# Design review: an antibody Fv against a PepSY domain-containing protein

The target is a PepSY domain-containing protein from Roseimicrobium.

Target sequence (residues cited without a prefix): MIDPIKALQLALTKSEIDASDATEIVIYKDKVKNLWECSISTKESKQMEPGHIRVQVDEHGARIVEMR

Starting Fv (heavy chain H: and light chain L:, each numbered sequentially): VH: QVQLVQSGAEVRKPGASVTVSCKTSGYTFDYIGIVWVRQAPGQGLEWMGVIFVGVDETYFAQKFKGRVTLTRDTSTSTVFMELSSLRSDDTAIYYCARFSFRIVLDPNSNDRAFWGQGTLVTVSS VL: DIVMTQSPLSLPVTPGEAASISCRSSQSVQLIVGFTLLDWYLQKPGQSPQLLIYLVSRRFTGVPHRFSGSGSGTEFTLKISRVEAEDVGVYYCMQFFTGFTFGQGTKVEIK

This is the structural model for those sequences.
């Protein structure tokens, strides 16, 4: 199982978000789906729905999740 | 307001086990953990482990693997730390503290600011 | 594990003087996007630790402006511009990039 910091690093890399734009980062384990959820908010994303960018990380890699 | 209230002081003999409880108030999300840290007399702070309460996931410092068990009771909002095979150098004040990997720029939202009052555990023969 | 090394370990000060505490990590504790996972805590005599500075340089709510944090890479500094009697205690840096590691502590006391 991938540790939370490694998962966070993969999620941030996948998102390509500049550090100066990030205002909030949250990571937690989704036990049901057995993956890491990473939510990244920026000044721009906070002004749009859903207000953040989600990246899921598991043993297969990182993927951005669209929430429309 | 978040508060962490710990159980009272304990005295044990070497070879026994001890359990310290930490009751949390306030809102708990899946990303919230309770960290356990100890401080031997005259010594610094030493991390033992963390439990992420909502998902019941635990991580331990290498030194304490095999001796520390972290559990939770969601109905009472309480986390328990059990340390087994006690030795005299386990005499310390044990703290629980709130934690998350939530990184925010707003100072009013920091999850790492809240600590319990500490629990003295004395191990003597 | 990441080792955090503080200096000095004992810091007697005269009230009104400045104080400077350094903390060095054995490796980087910085995320790719630039956030550095390093906090400073103060433990006053007989009390639990309290958060003082988070993410290197940000003051927690209610912390006086005489406290400032700085640093980058593996070198970090906590400064107190004018030490007051209430600032007595042990100061710890802490990283949470890999596990949790505290520095040894710096005891600040009035001489």
């Amino acid at each position: 199982m991938i540790d939370p910091i490694k998962a966070l690093q993969l999620a941030l890399t996948k998102s390509e978000i500049d550090a100066s734009d990030a205002t909030e980062i949250v990571i937690y384990k989704d036990k049901v789906k057995n993956l890491w959820e990473c939510s990244i908010s920026t000044k721009e994303s906070k002004q749009m729905e859903p207000g953040h960018i989600r990246v899921q990380v598991d043993e297969h890699g990182a993927r951005i999740v669209e929430m429309r | 307001q978040v508060q962490l209230v710990q159980s009272g002081a304990e005295v044990r003999k070497p070879g026994a086990s001890v359990t310290v409880s930490c009751k949390t108030s306030g809102y708990t999300f899946d990303y919230i953990g309770i960290v356990w840290v100890r401080q031997a007399p005259g010594q610094g702070l030493e991390w033992m482990g963390v439990i992420f309460v909502g998902v019941d996931e635990t991580y331990f410092a290498q030194k304490f693997k095999g001796r520390v068990t972290l559990t939770r009771d969601t109905s009472t909002s309480t986390v328990f730390m059990e340390l087994s095979s006690l030795r005299s150098d386990d005499t310390a004040i044990y703290y629980c503290a709130r934690f998350s990997f939530r990184i925010v720029l707003d100072p009013n939202s920091n999850d790492r600011a809240f600590w319990g009052q500490g629990t003295l555990v004395t191990v003597s023969s | 594990d990441i080792v955090m090394t503080q200096s000095p370990l004992s810091l007697p000060v005269t009230p009104g003087e400045a104080a400077s505490i350094s903390c060095r990590s054995s490796q980087s504790v910085q995320l790719i996007v630039g956030f550095t996972l390093l906090d400073w805590y103060l433990q006053k005599p007989g009390q639990s630790p309290q958060l003082l500075i988070y993410l290197v340089s940000r003051r927690f709510t209610g912390v006086p402006h005489r406290f400032s944090g700085s640093g980058s890479g593996t070198e970090f500094t906590l400064k107190i511009s004018r030490v007051e009697a209430e600032d007595v205690g042990v100061y710890y840096c802490m990283q949470f990039f890999t596990g949790f590691t505290f520095g040894q502590g710096t005891k600040v006391e009035i001489k």

Every structure here, and every gain, loss or tie in binding, is a computational estimate rather than a measurement.

## Round 1

The edits are H:Y31→W in CDR-H1, where tyrosine rests on V26, and L:F35→V in CDR-L1, where phenylalanine covers A22 and I25. Binding-wise, the variant is predicted to be essentially unchanged, so the starting design remains the parent.

H:W31 reaches Y28 as well as V26, while L:V35 only grazes A19. L:L31 gains a backbone hydrogen bond to Q9. The added contacts may offset the lost light-chain ring.

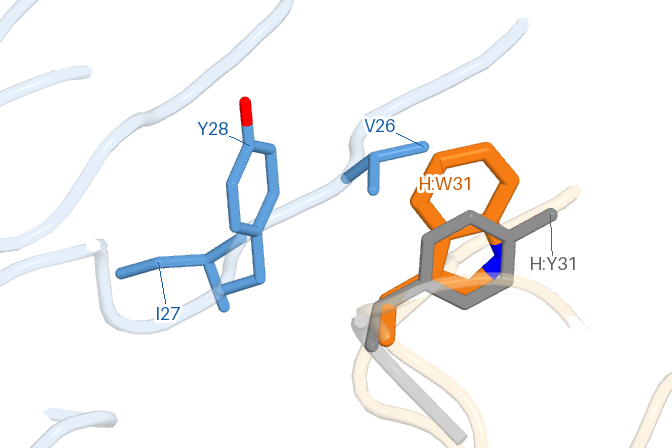
H:Y31→W beside target V26, I27 and Y28, with the old side chain gray, the new one orange and target residues blue. These views use one predicted model apiece and draw its polar contacts as dashes; the text follows the consensus of the predictions, so the two can differ.

## Round 2

Consider H:V55→K, H:I103→Q and L:F35→Y. H:V55 touches K29 and makes a backbone hydrogen bond to K31, H:I103 pairs backbones with I25, and L:F35 covers A22 and I25. Relative to the parent, predicted affinity is lowered, and the edits are dropped.

No reliable bound structure emerges. Lysine near K29 and K31 may be repelled, and polar groups may suit the surroundings of I25 poorly.

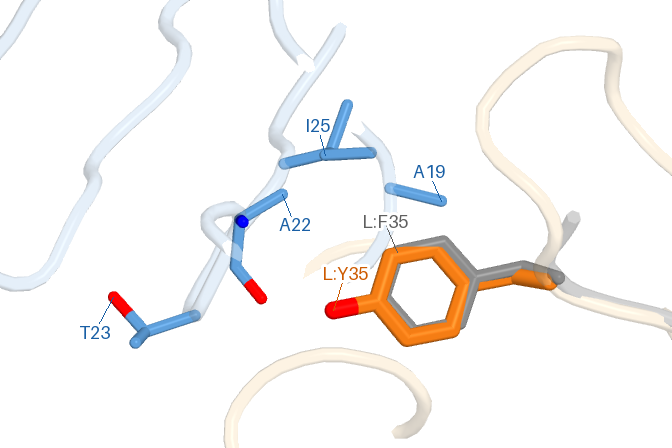
L:F35→Y, overlaid on the parent's pose, with target A19, A22, T23 and I25.

## Round 3

In CDR-H3, H:F101→V replaces a ring lying against P4, I5 and I27, and H:V104→K replaces a valine touching E24. The pair appears to impair modelled binding, and the parent stays.

The variant's placement is uncertain. Valine probably cannot span the hydrophobic patch between the target's helix and strand, whereas lysine beside acidic E24 is a less likely culprit.

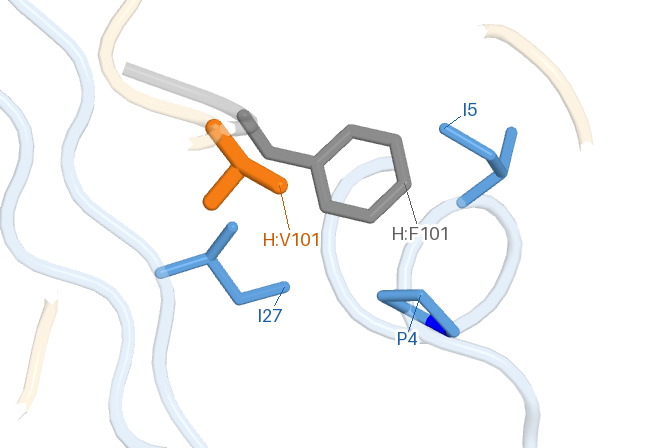
H:F101→V with target P4, I5 and I27.

## Round 4

This round combines H:L105→T, L:G34→P and L:F97→L. The old residues respectively contact T23, skim A19 and lean on I5. In binding terms, the variant is computed to be about level with the parent, which is kept.

H:T105 forms a backbone hydrogen bond with T23, L:P34 meets A19 and S20, and L:L97 still touches I5. L:L31 adds a backbone bond to Q9. These contacts bring no clear benefit, but they suggest that L:97 does not require a ring.

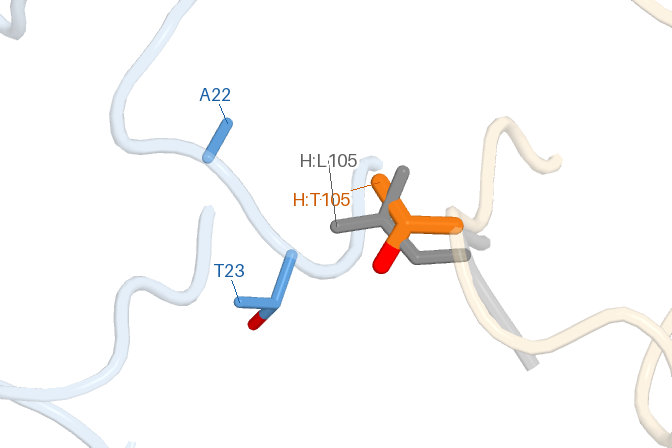
H:L105→T with target A22 and T23.

## Round 5

Take H:Y31→F with L:I32→H. The tyrosine sits on V26, while the isoleucine lies against Q9 and makes a backbone hydrogen bond to it. Expected affinity falls below the parent's, and neither edit is kept.

The complex cannot be modelled with confidence. H:31 may prefer a ring bearing a hydrogen-bond donor, as tyrosine and tryptophan do, or histidine may fit poorly against the helix.

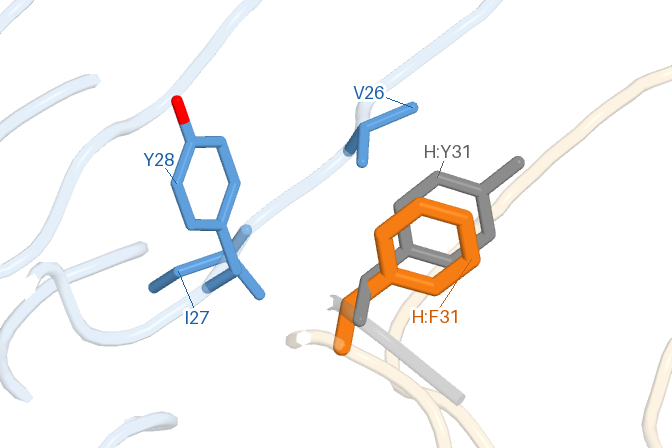
H:Y31→F with target V26, I27 and Y28.

## Round 6

H:Y31→V changes the contact with V26, L:L31→I changes a leucine lying along L8, Q9 and L12, and L:G34→S changes a glycine just reaching A19. Together they appear to weaken predicted binding and are discarded.

With no dependable pose, the reasons are tentative. Valine has less reach than tyrosine, and isoleucine, which branches closer to the backbone than leucine, may sit awkwardly on the helix.

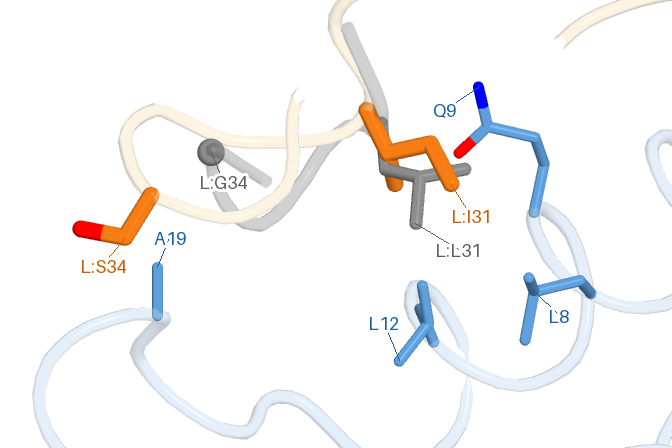
L:L31→I and L:G34→S, overlaid on the parent's pose, with target L8, Q9, L12 and A19.

## Round 7

The edits are H:D56→T, H:I103→V and L:F97→E. H:D56 brushes K31, H:I103 bonds to the I25 backbone, and L:F97 rests on I5. Binding-wise, the variant is predicted to be impaired, so the parent stands.

Its contacts cannot be assigned reliably. Valine could preserve the backbone pairing, so one plausible cost is placing a short, negatively charged side chain against hydrophobic I5.

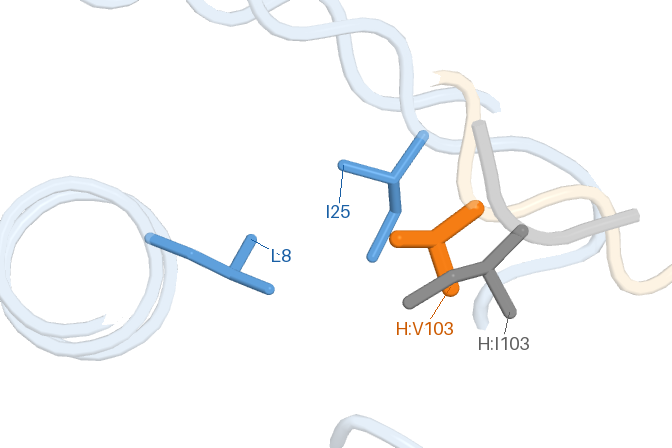
H:I103→V with target L8 and I25.

## Round 8

Consider H:V104→K, L:V33→P and L:F97→R. H:V104 touches E24, L:V33 touches L12 and A19, and L:F97 touches I5. Relative to the parent, predicted affinity is greatly raised, and this variant becomes the parent.

H:K104 stays against E24 without a modelled salt bridge, L:P33 only skims A19, and L:R97 lies against M1. H:F52 gains contacts with I2 and P4, although L:F35 loses A22 and H:E57 approaches the similarly charged D3. Closer engagement of the target's N-terminus, perhaps with a stiffer CDR-L1, could explain the gain, but no single edit can be credited.

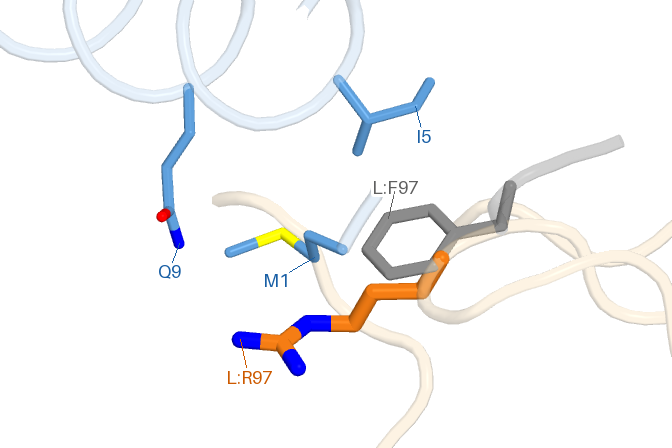
L:F97→R with target M1, I5 and Q9.

## Round 9

This round makes H:V55→Q, H:F101→L and H:I103→N. In the parent, H:V55 contacts K29 and K31, H:F101 covers P4, I5 and I27, and H:I103 pairs with I25. The set appears to impair computed binding severely and is dropped.

H:Q55 keeps K29 and has a backbone bond to K31, and H:N103 retains the I25 pairing. However, H:L101 loses I5, and H:Y31 loses V26. Thinner hydrophobic coverage and a polar amide beside I25 are the likely costs.

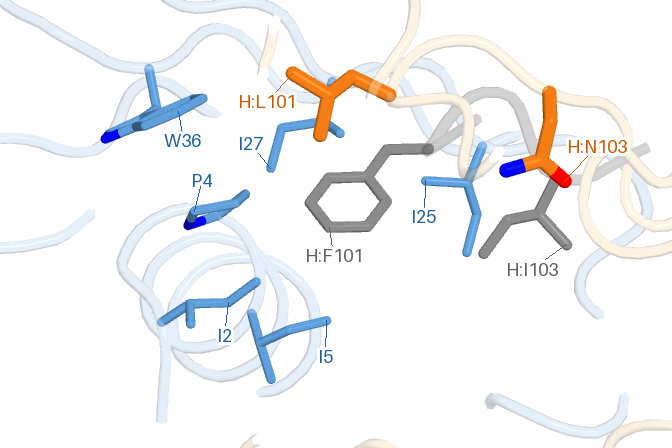
H:F101→L and H:I103→N with target P4, I5, I25 and I27.

## Round 10

The edits are H:L105→I, L:G34→D and L:R58→H. H:L105 contacts A22 and T23 and pairs with the T23 backbone, L:G34 grazes A19, and L:R58 has no consistent partner. For binding, the prediction is little change, and the parent is retained.

H:I105 reproduces leucine's contacts, and L:H58 remains unengaged. L:D34 comes near the target's acidic D18, where solvent exposure may soften the repulsion.

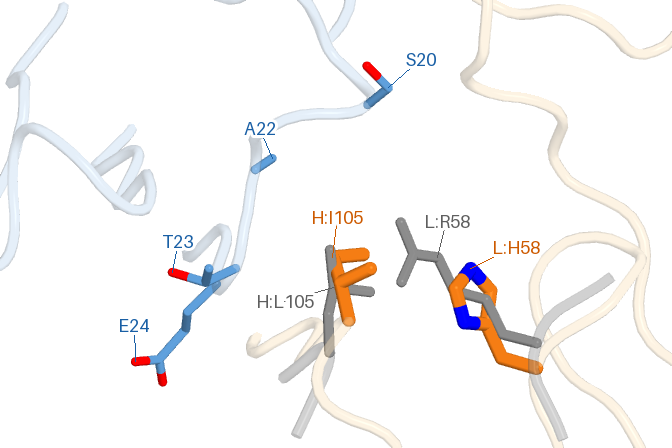
H:L105→I and L:R58→H with target S20, A22, T23 and E24.

## Round 11

Take L:I32→K and L:L37→I, in CDR-L1, whose original residues rest on helix residues L12 and I5 respectively. Modelled affinity drops far below the parent's, and both edits are discarded.

L:K32 keeps L12 and hydrogen-bonds to the backbones of L12 and I17, while L:I37 hardly reaches I5. H:L105 picks up I25, L:L31 picks up I5 and L:F35 picks up L8. H:E57 moves away from D3, but H:F52 and H:Y59 both lose I2. The binder may shift away from the N-terminus, at a cost the new contacts do not repay.

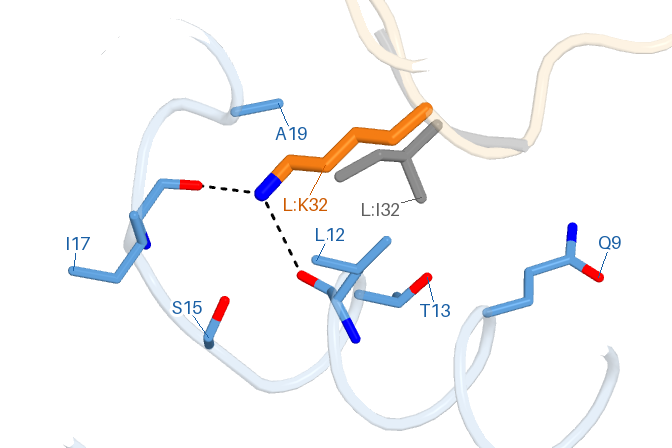
L:I32→K with target Q9, L12, T13 and I17.

## Round 12

H:D56→G removes a side chain with no stable target contact, and H:I103→F enlarges the residue paired with the I25 backbone. The pair appears to improve predicted binding and is carried forward as the new parent.

H:F103 keeps the backbone bond and adds packing against I25, while H:G56 remains unengaged. The ring plausibly fills hydrophobic space, though glycine could also help by relaxing the CDR-H2 turn.

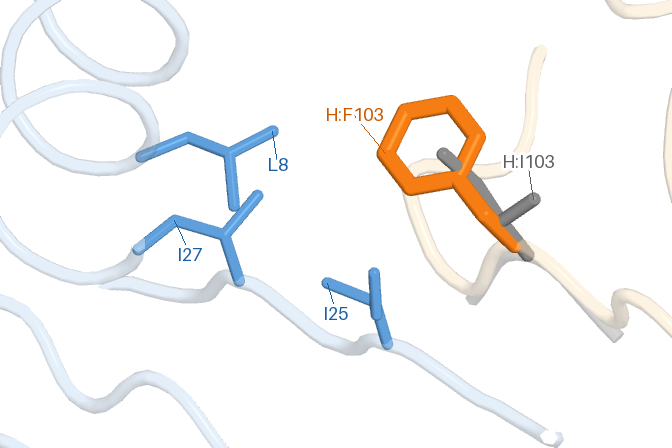
H:I103→F with target L8, I25 and I27.

## Round 13

This round combines H:D30→L, H:E57→W and H:D106→Y. H:D30 lies on Y28, H:E57 forms a salt bridge with K29 while sitting near D3, and H:D106 brushes T23. Binding-wise, the variant is predicted to be heavily impaired, so the parent stays.

No trustworthy pose results. Tryptophan cannot make the salt bridge and may crowd K29, although losing either aspartate could also contribute.

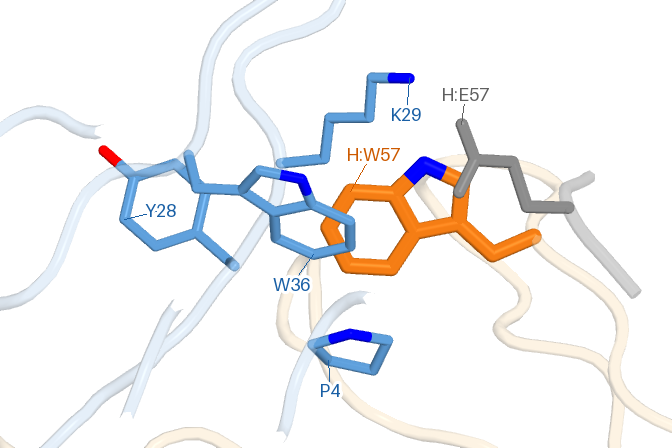
H:E57→W, overlaid on the parent's pose, with target P4, Y28, K29 and W36.

## Round 14

Consider H:F101→G, H:L105→Y and L:L37→F. H:F101 covers P4, I5 and I27 and pairs backbones with I27. H:L105 touches A22 and pairs with T23, and L:L37 touches I5. Relative to the parent, expected affinity is sharply lowered, and the edits are dropped.

The binding geometry is unresolved. Glycine probably leaves a central cavity and loosens CDR-H3, while the new rings may be too bulky for sites that hold leucine.

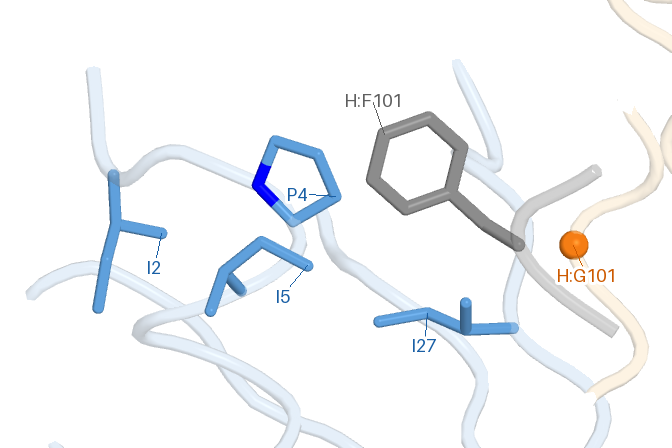
H:F101→G with target I2, P4, I5 and I27.

## Round 15

In CDR-L3, L:F96→I and L:T98→I replace residues that lightly touch I5 and M1 respectively. The pair appears to have little effect on modelled binding, and the parent is kept.

Both isoleucines remain marginal contacts, which probably explains the tie. Elsewhere, H:L105 gains E24, H:R72 moves away from the similarly charged K31, and H:F103 loses its packing against I25.

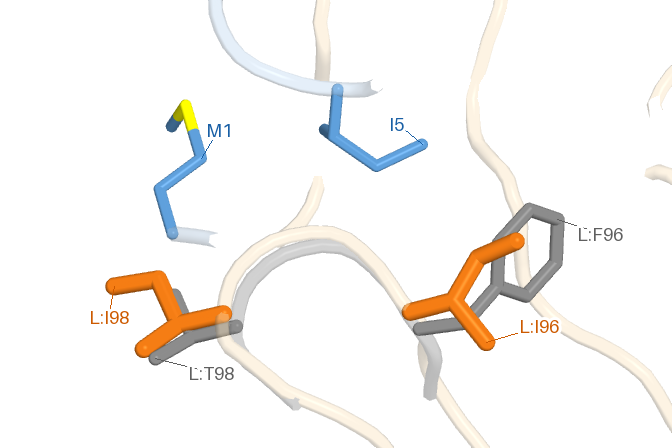
L:F96→I and L:T98→I with target M1 and I5.

## The final design

The best design comes from round 12 and is predicted to bind far better than the start, with a confidently modelled interface. It carries H:D56→G, H:I103→F, H:V104→K, L:V33→P and L:F97→R.

Final sequence: VH: QVQLVQSGAEVRKPGASVTVSCKTSGYTFDYIGIVWVRQAPGQGLEWMGVIFVGVGETYFAQKFKGRVTLTRDTSTSTVFMELSSLRSDDTAIYYCARFSFRFKLDPNSNDRAFWGQGTLVTVSS VL: DIVMTQSPLSLPVTPGEAASISCRSSQSVQLIPGFTLLDWYLQKPGQSPQLLIYLVSRRFTGVPHRFSGSGSGTEFTLKISRVEAEDVGVYYCMQFRTGFTFGQGTKVEIK

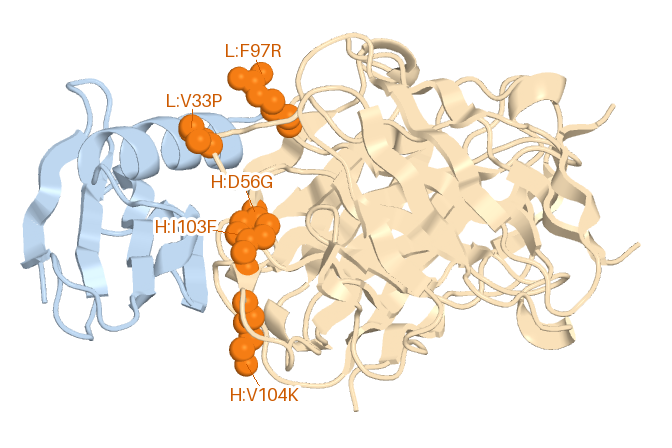
The final complex, with the target pale blue, the binder pale orange and side chains that differ from the start as orange spheres.

## What this target wants

The predictions favor a CDR-H3 that runs along the target's strand, with H:101, H:103 and H:105 bonding to the backbones of I27, I25 and T23. Phenylalanine is favored at H:101 and H:103, while H:105 accepts leucine, isoleucine or threonine. H:R102 and H:K104 place positive side chains beside E24.

On the helix, the models favor aliphatic residues at L:31, L:32 and L:37, with L:F35 spanning L12 and I25. At the N-terminus, aromatic H:F52 and H:Y59 cover I2 and P4, and the long L:R97 reaches M1. H:E57 supplies the salt bridge to K29, H:D30 meets Y28, and tyrosine or tryptophan at H:31 covers V26.

The predictions disfavor variants that shrink H:F101, put polar residues at H:103 or L:32, swap leucine for isoleucine at L:31 or L:37, make L:97 acidic, or replace H:E57 with a bulky ring. Because every round combines edits, each of these preferences remains an inference.